# A nanobody against HypA, round by round

The target is hydrogenase maturation factor HypA from Clostridia.

Target sequence: MHEMSLMQSIFEQLETEIKKRELTKVSAVKLAVGQLTAAVPSALEFCFEYFAKDTVCEGAELIIEEVPAKGYCHDCEQEFAIDKRFICPKCNSTNTETISGRELYIDYITVDS

Starting nanobody, numbered sequentially along the chain: EVQLVESGGGLVQPGGSLRLSCAASGFTISNTDMAWFRQAPGKEREGVSGIDIDDGRTYYADSVKGRFTISSDNAKNTVYLQMNSLRPEDTAVYYCARSRGIALRRDSARAYAYWGKGTLVTVSS

Predicted complex (target, then binder):
């Protein structure tokens, strides 16, 4: 499952931080997830519960923020919302660049108070 | 209630120095990060520097490395930004920010939940 591989990568990062800081409990994990990853939030939540079981993350809240897919048109010199195509909606240029929407990272984690 | 109050901004000539202070109240610091961000006119808010309050680890944006120093005085619940060798491009409103917990993307505003109102720094002849 696509979300399973994504969450495995997230947990590798979590494990590194947990070990480095000697954390004994994680209460929340905040993810930034780009629209272009095509990740389904409910599937990410399922995968999170799977990886969190029997770890310091068990029972933690997973907070997902979806990052909009945006491109930049080098011909119009403007940002645009990416839909199905990576073409500028104003001038139909293919001289474009993706500037957001591929994110997969942890913004922050919280620990027990 | 979490409150962050910045001070120390002002007008300074290129090459000059300022020290910004951020007085924090309403929380017990543990497993959290504090940071300075800035926003120039017509630009997005950008990360400047950050510090892990518990162990003192710091980060700096490439544009300020060697010129700016972040520090904290935990007894006073205050974070400082020492700004040396100031340039006109450093002109901005400077904001103090506190993470909700441990910020793993310390240069990203998304990692920070609490913000001060900002203090203006103008670098001009």
């Amino acid at each position: 499952m696509h979300e399973m591989s994504l969450m495995q990568s997230i947990f590798e990062q979590l494990e590194t931080e947990i070990k480095k800081r000697e954390l004994t409990k994680v209460s929340a994990v905040k993810l930034a997830v780009g629209q272009l990853t095509a990740a389904v939030p409910s599937a990410l939540e399922f995968c999170f519960e799977y990886f969190a079981k029997d770890t310091v993350c068990e029972g933690a809240e997973l907070i997902i923020e979806e990052v909009p897919a945006k491109g930049y048109c080098h011909d119009c010199e403007q940002e645009f919302a990416i839909d199905k195509r990576f073409i500028c909606p104003k001038c139909n240029s293919t001289n474009t660049e993706t500037i957001s929407g591929r994110e997969l990272y942890i913004d922050y984690i919280t620990v027990d108070s | 209630e979490v409150q962050l109050v910045e001070s120390g901004g002002g007008l300074v000539q290129p090459g000059g120095s300022l020290r910004l202070s951020c007085a924090a109240s309403g929380f017990t610091i543990s497993n959290t990060d504090m940071a300075w961000f800035r926003q120039a006119p017509g630009k997005e808010r950008e990360g400047v520097s950050g510090i892990d309050i518990d162990d003192g680890r710091t980060y700096y944006a490439d544009s300020v490395k060697g010129r700016f120093t972040i520090s904290s005085d935990n007894a006073k619940n205050t974070v400082y930004l020492q700004m040396n060798s100031l340039r006109p491009e450093d002109t901005a409103v400077y904001y103090c920010a506190r993470s909700r917990g441990i910020a793993l993307r310390r240069d990203s505003a998304r990692a920070y939940a609490y913000w001060g109102k900002g203090t203006l720094v103008t670098v001009s002849s």

Every structure here is computed, and every verdict on binding comes from a prediction of the interface, not a measurement.

## First contacts in CDR3 and CDR2

Q: Round 1 makes T32A, R105K and R110S in the binder. T32 has no lasting contact, R105 rests against target Y105, and R110 forms a salt bridge with target E65. What happens?

A: The variant is a better predicted binder and becomes the current lead. A32 makes no lasting contact either. K105 keeps target Y105 and adds packing and a backbone hydrogen bond with target D107, to which binder S110 and S108 now also hydrogen-bond. This network plausibly outweighs the lost salt bridge, though no single mutation can be credited.

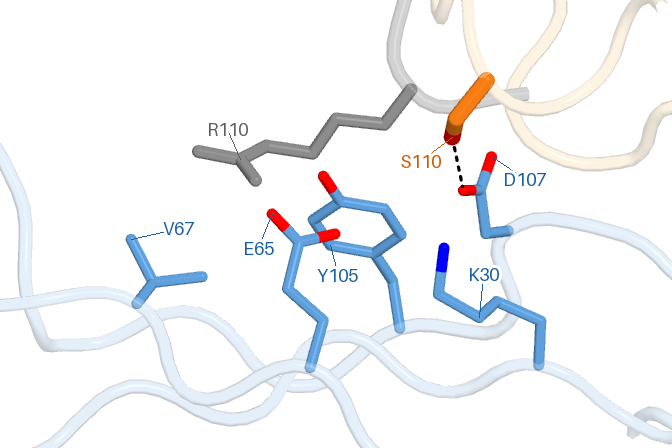
R110S near target E65 and D107, with the old side chain gray, the new one orange and target residues blue. Dashes in these pictures mark polar contacts in a single prediction; the text follows the consensus of the predictions, so the two can differ.

Q: Round 2 tries R100P and I102D. Binder R100 lies against target Y108, while I102 nestles among target R21, L23 and I109 and shares a backbone hydrogen bond with I109. How does the pair fare?

A: It is strongly disfavored by the calculation, and the current lead stays. No reliable binding arrangement emerges. Aspartate probably suits the largely nonpolar patch poorly, and proline removes a long side chain while constraining the loop.

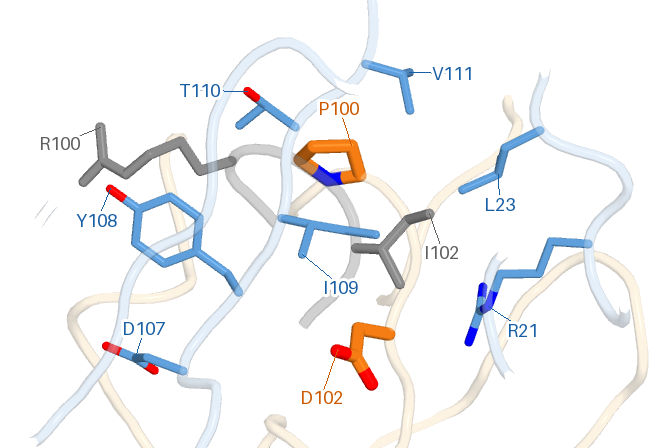
I102D and R100P overlaid on the earlier pose, with target R21, L23, Y108 and I109.

Q: In round 3 the mutations are D55L and A109V. Binder D55 only grazes target K20, and A109 has no regular partner. Which way does the prediction move?

A: The pair is predicted to boost binding and is carried forward. L55 settles against target R21, while V109 stays off the target. Arginine has a hydrocarbon stem beneath its charged tip, which may give leucine a useful surface.

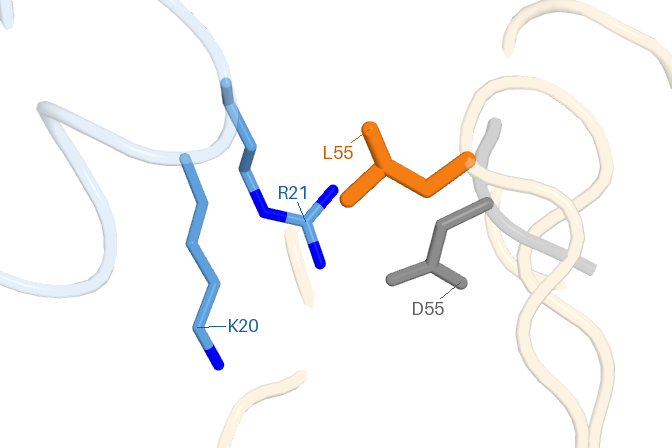
D55L beside target K20 and R21.

## CDR3 along the target strand

Q: Round 4 brings I102A, L104N and S110Q. Binder I102 sits among target R21, L23 and I109, and S110 hydrogen-bonds to target D107. L104 touches target E17 and I106 and pairs with the backbone of D107. What follows?

A: This is a much poorer predicted binder, so it is dropped. The model cannot place it with confidence. Shrinking one hydrophobic side chain and making another polar likely weakens the central packing, and glutamine may be too long to replace serine.

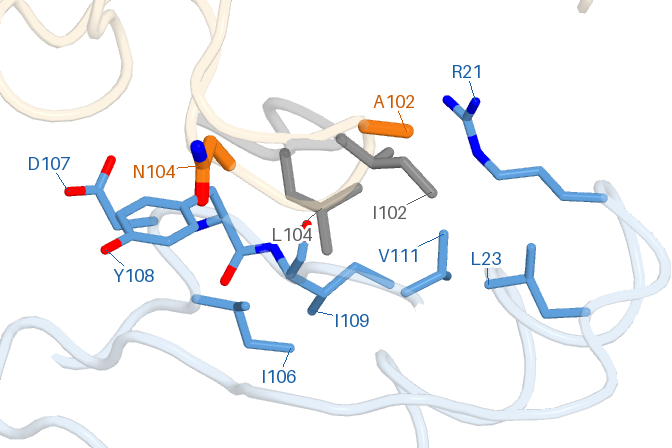
I102A and L104N overlaid on the earlier pose, with target R21, L23, I106 and I109.

Q: What of G101I with S108G, in round 5? Binder G101 brushes target I109 and T110, and S108 hydrogen-bonds to target D107.

A: The variant is far inferior by the score and is set aside. Its position on the target is uncertain. Isoleucine may crowd a spot where the backbones run close, and glycine at 108 has no hydroxyl to offer.

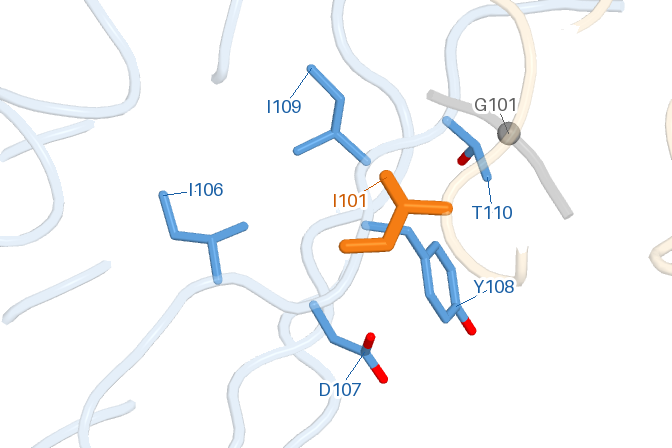
G101I overlaid on the earlier pose, near target Y108, I109 and T110.

Q: Round 6 makes G101P and S108D, again changing the glycine beside target I109 and T110 and the serine bonded to target D107. What do these substitutes do?

A: Together they are predicted to be very harmful, leaving the current lead in place. No dependable complex is found. Proline restricts the backbone where glycine allows freedom, and the new aspartate would probably repel target D107.

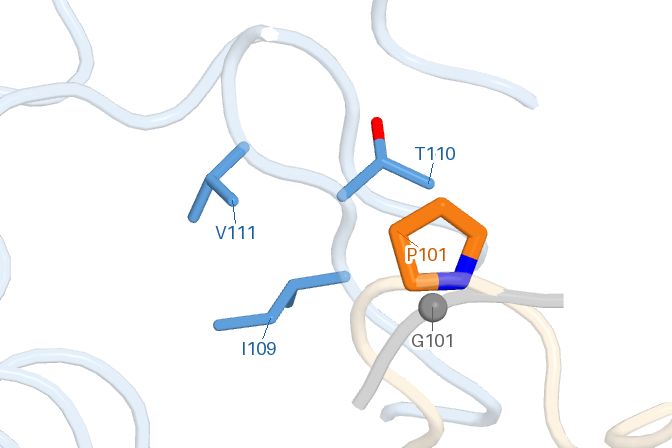
G101P overlaid on the earlier pose, beside target I109, T110 and V111.

Q: Round 7 combines R100F, L104Y and A111I. Binder R100 and A111 both lean on target Y108, and L104 contacts target E17, I106 and D107. How is this set received?

A: The calculation disfavors it heavily, and it is discarded. With no trustworthy pose to inspect, we can only suspect that rigid rings and a bulkier residue at 111 overfill a fitted surface.

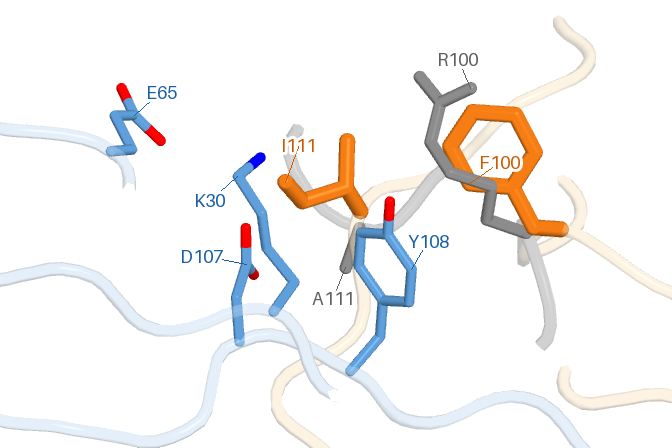
R100F and A111I overlaid on the earlier pose, with target K30, E65, D107 and Y108.

## The helix side and the periphery

Q: Round 8 introduces L55R, R57Y and A111L. Binder L55 rests on target R21, and A111 on target Y108. R57 here forms a salt bridge with target E17 but lies near the like charges of target K20 and R21. What is the verdict?

A: The set is predicted to diminish binding sharply and is not kept. Its docking is unresolved. Arginine at 55 would face positive charges, and leucine may be too large at 111, but either explanation is an inference.

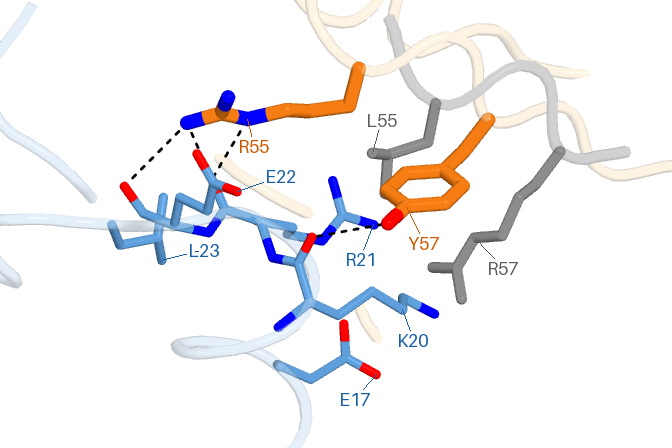
R57Y and L55R near target E17, K20 and R21.

Q: For round 9, take S99G and D107L in the binder's CDR3. Neither original residue holds a steady contact with the target. What would you expect?

A: The variant is superior by the score and becomes the current lead. Neither new residue engages the target, though binder R57 no longer sits near the like charge of target R21. A shift in loop shape is possible, but the contacts do not clearly explain the gain.

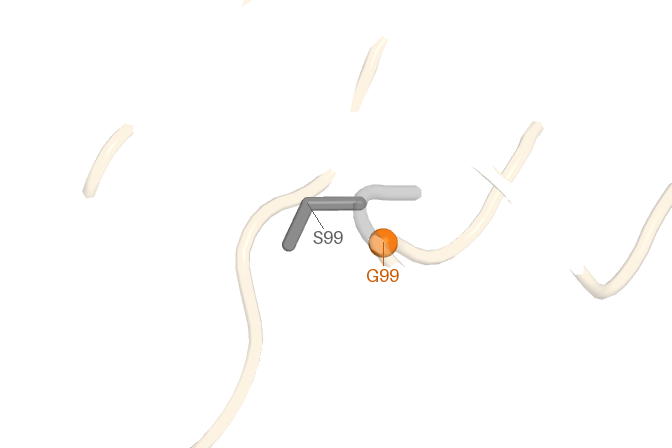
S99G, with no target residue close enough to draw.

Q: Round 10 makes R57T and R106H. In the current lead, neither binder arginine has a persistent partner on the target. How does replacing them play out?

A: It is predicted to be helpful, and both mutations are retained. T57 and H106 have no steady contacts, but binder D54 gains a salt bridge with target R21, and L104 now reaches target I109. Less positive charge near the target's basic helix patch may let the loops settle closer.

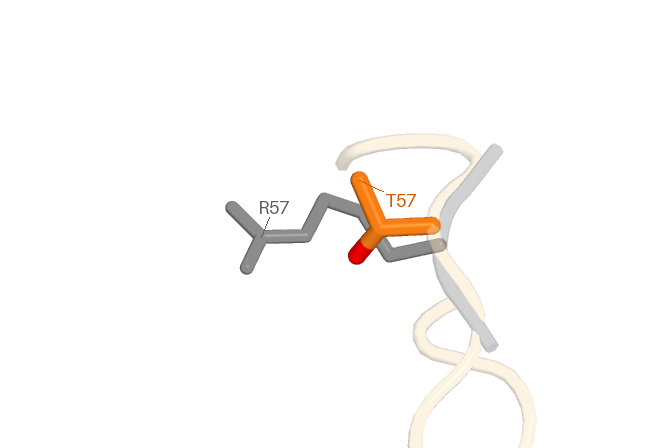
R57T, with no target residue within drawing distance.

Q: Round 11 tests D33F, L55D and A103L. Binder D33 has no stable contact, L55 now lies across target K20 and R21, and A103 skims target D107 and Y108. What results?

A: The design is a far poorer predicted binder, and the current lead stands. F33 meets target R21, D55 forms a salt bridge with target K20, and L103 still makes only glancing contact. Meanwhile, binder K105 loses its packing with target D107, and A111 loses target Y108. The new contacts apparently cannot repay a disturbed CDR3. The result also fits round 3, where leucine replaced aspartate at 55, though neither round isolates that position.

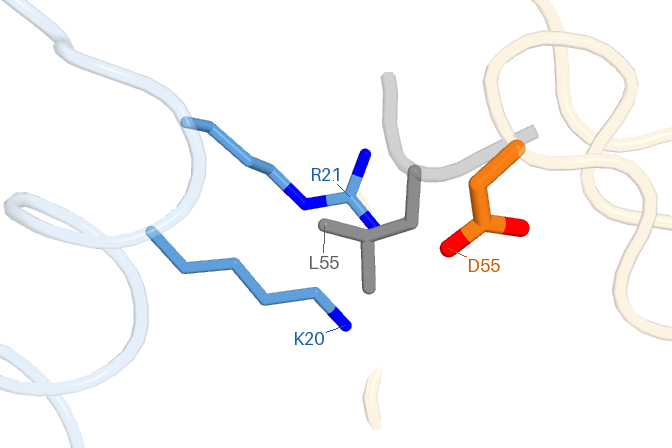
L55D alongside target K20 and R21.

## Around target I109 and R21

Q: Round 12 proposes G101N, I102R and A111S. Binder G101 lightly meets target I109 and T110, I102 lodges among target R21, L23 and I109, and A111 touches target Y108. Where does this lead?

A: To a variant far inferior by the score, which is abandoned. It has no convincing placement. Arginine at 102 would put charge into hydrophobic packing next to target R21. Since variants with aspartate and alanine there also fared badly, the site seems to want nonpolar bulk.

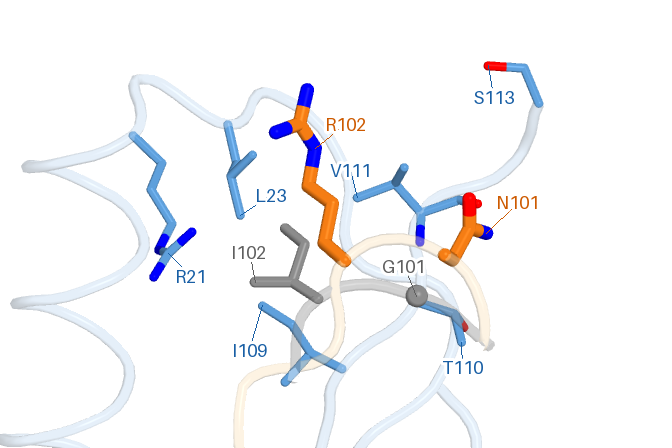
I102R and G101N overlaid on the earlier pose, near target R21, L23, I109 and T110.

Q: Round 13 pairs L55F with G101Y. Binder L55 covers target K20 and R21, and G101 just reaches target I109 and T110. What do two aromatic rings bring?

A: They are strongly disfavored by the calculation and go no further. The complex cannot be modelled confidently. Tyrosine may simply lack room at 101, so this says little about phenylalanine at 55.

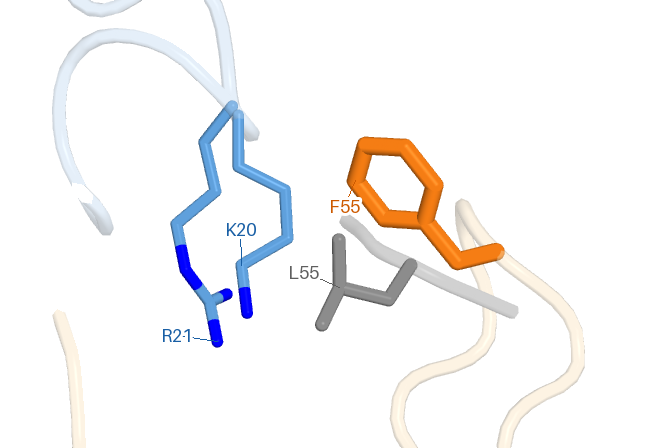
L55F overlaid on the earlier pose, by target K20 and R21.

Q: In round 14 come D52G and G101T. Binder D52 forms a salt bridge with target R21, and G101 is at the edge of target I109 and T110. How do they do?

A: Predicted binding falls steeply, so the current lead is unchanged. No firm pose appears. Losing the salt bridge and adding a branched side chain at 101 are both plausible causes.

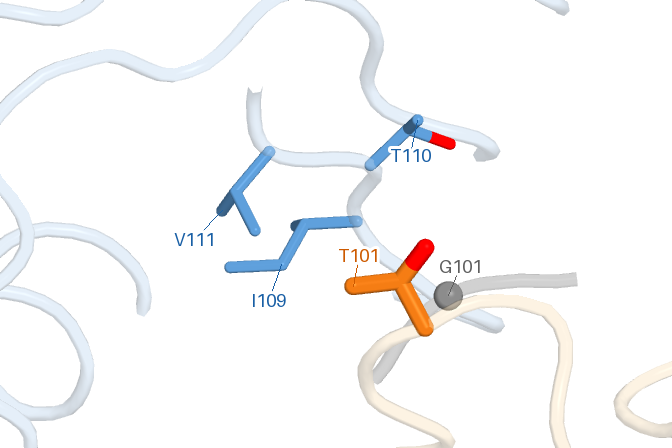
G101T next to target I109, T110 and V111.

Q: Round 15 applies I53G and D54T. Binder I53 has no lasting contact, while D54 presses against target R21 and forms a salt bridge with it. What is the effect?

A: The pair is favored by the calculation and gives a new current lead. G53 stays off the target, and T54 hydrogen-bonds to target R21. With binder D52 already pairing with that arginine, a neutral partner may suffice, and glycine may help the loop adjust.

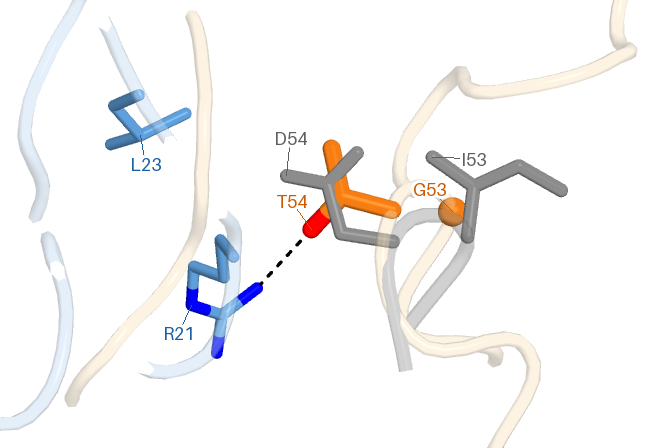
D54T and I53G near target R21 and L23.

Q: Round 16 offers D52N and G101I. Binder D52 still holds its salt bridge to target R21, and G101 still brushes target I109 and T110. What does the model say?

A: The pair is predicted to be severely harmful and is rejected. Its binding mode is undetermined. Asparagine keeps aspartate's shape but loses its charge. However, every variant replacing G101 has fared badly, so the cost of changing D52 cannot be separated out.

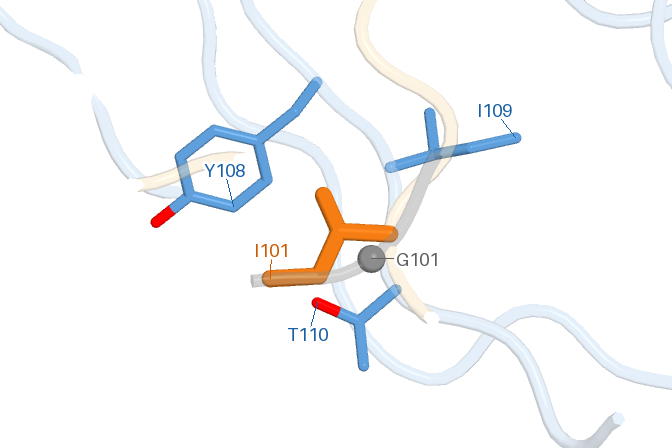
G101I near target Y108, I109 and T110.

## The whole interface

The best design is the lead from round 15. It carries T32A, I53G, D54T, D55L, R57T, S99G, R105K, R106H, D107L, A109V and R110S. It is a far better predicted binder than the start, and its interface is modelled with confidence.

Final sequence: EVQLVESGGGLVQPGGSLRLSCAASGFTISNADMAWFRQAPGKEREGVSGIDGTLGTTYYADSVKGRFTISSDNAKNTVYLQMNSLRPEDTAVYYCARGRGIALKHLSVSAYAYWGKGTLVTVSS

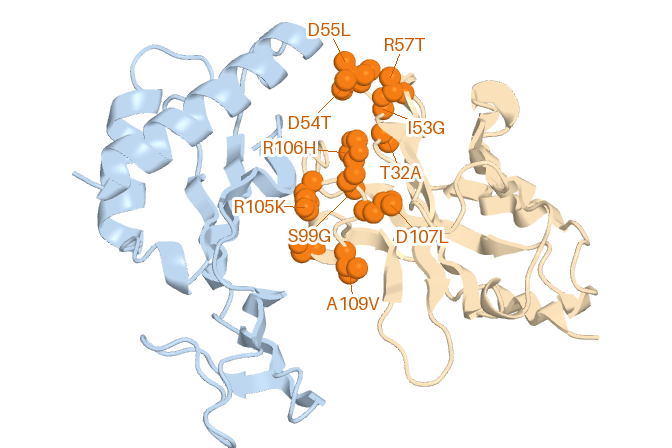
The final complex, with the target pale blue, the binder pale orange and side chains that differ from the start as orange spheres.

The predictions favor a CDR3 that runs along the target's strand, with backbone hydrogen bonds from binder I102 to target I109 and from binder L104 and K105 to target D107. They favor medium-sized hydrophobic side chains at binder 102 and 104, serines at 108 and 110 to bond with target D107, and R100 and a small A111 against target Y108. At the target's helix, the preferred binder arrangement is an acidic D52 and a polar T54 engaging R21, with L55 lying across K20 and R21.

Because mutations always came in groups, the warnings are inferences. The predictions argue against replacing binder G101, putting charge at 102, enlarging 111, removing the charge at 52, or bringing like charges toward target K20, R21 or D107. They also give little reason to chase salt bridges at the expense of CDR3's fit along the strand.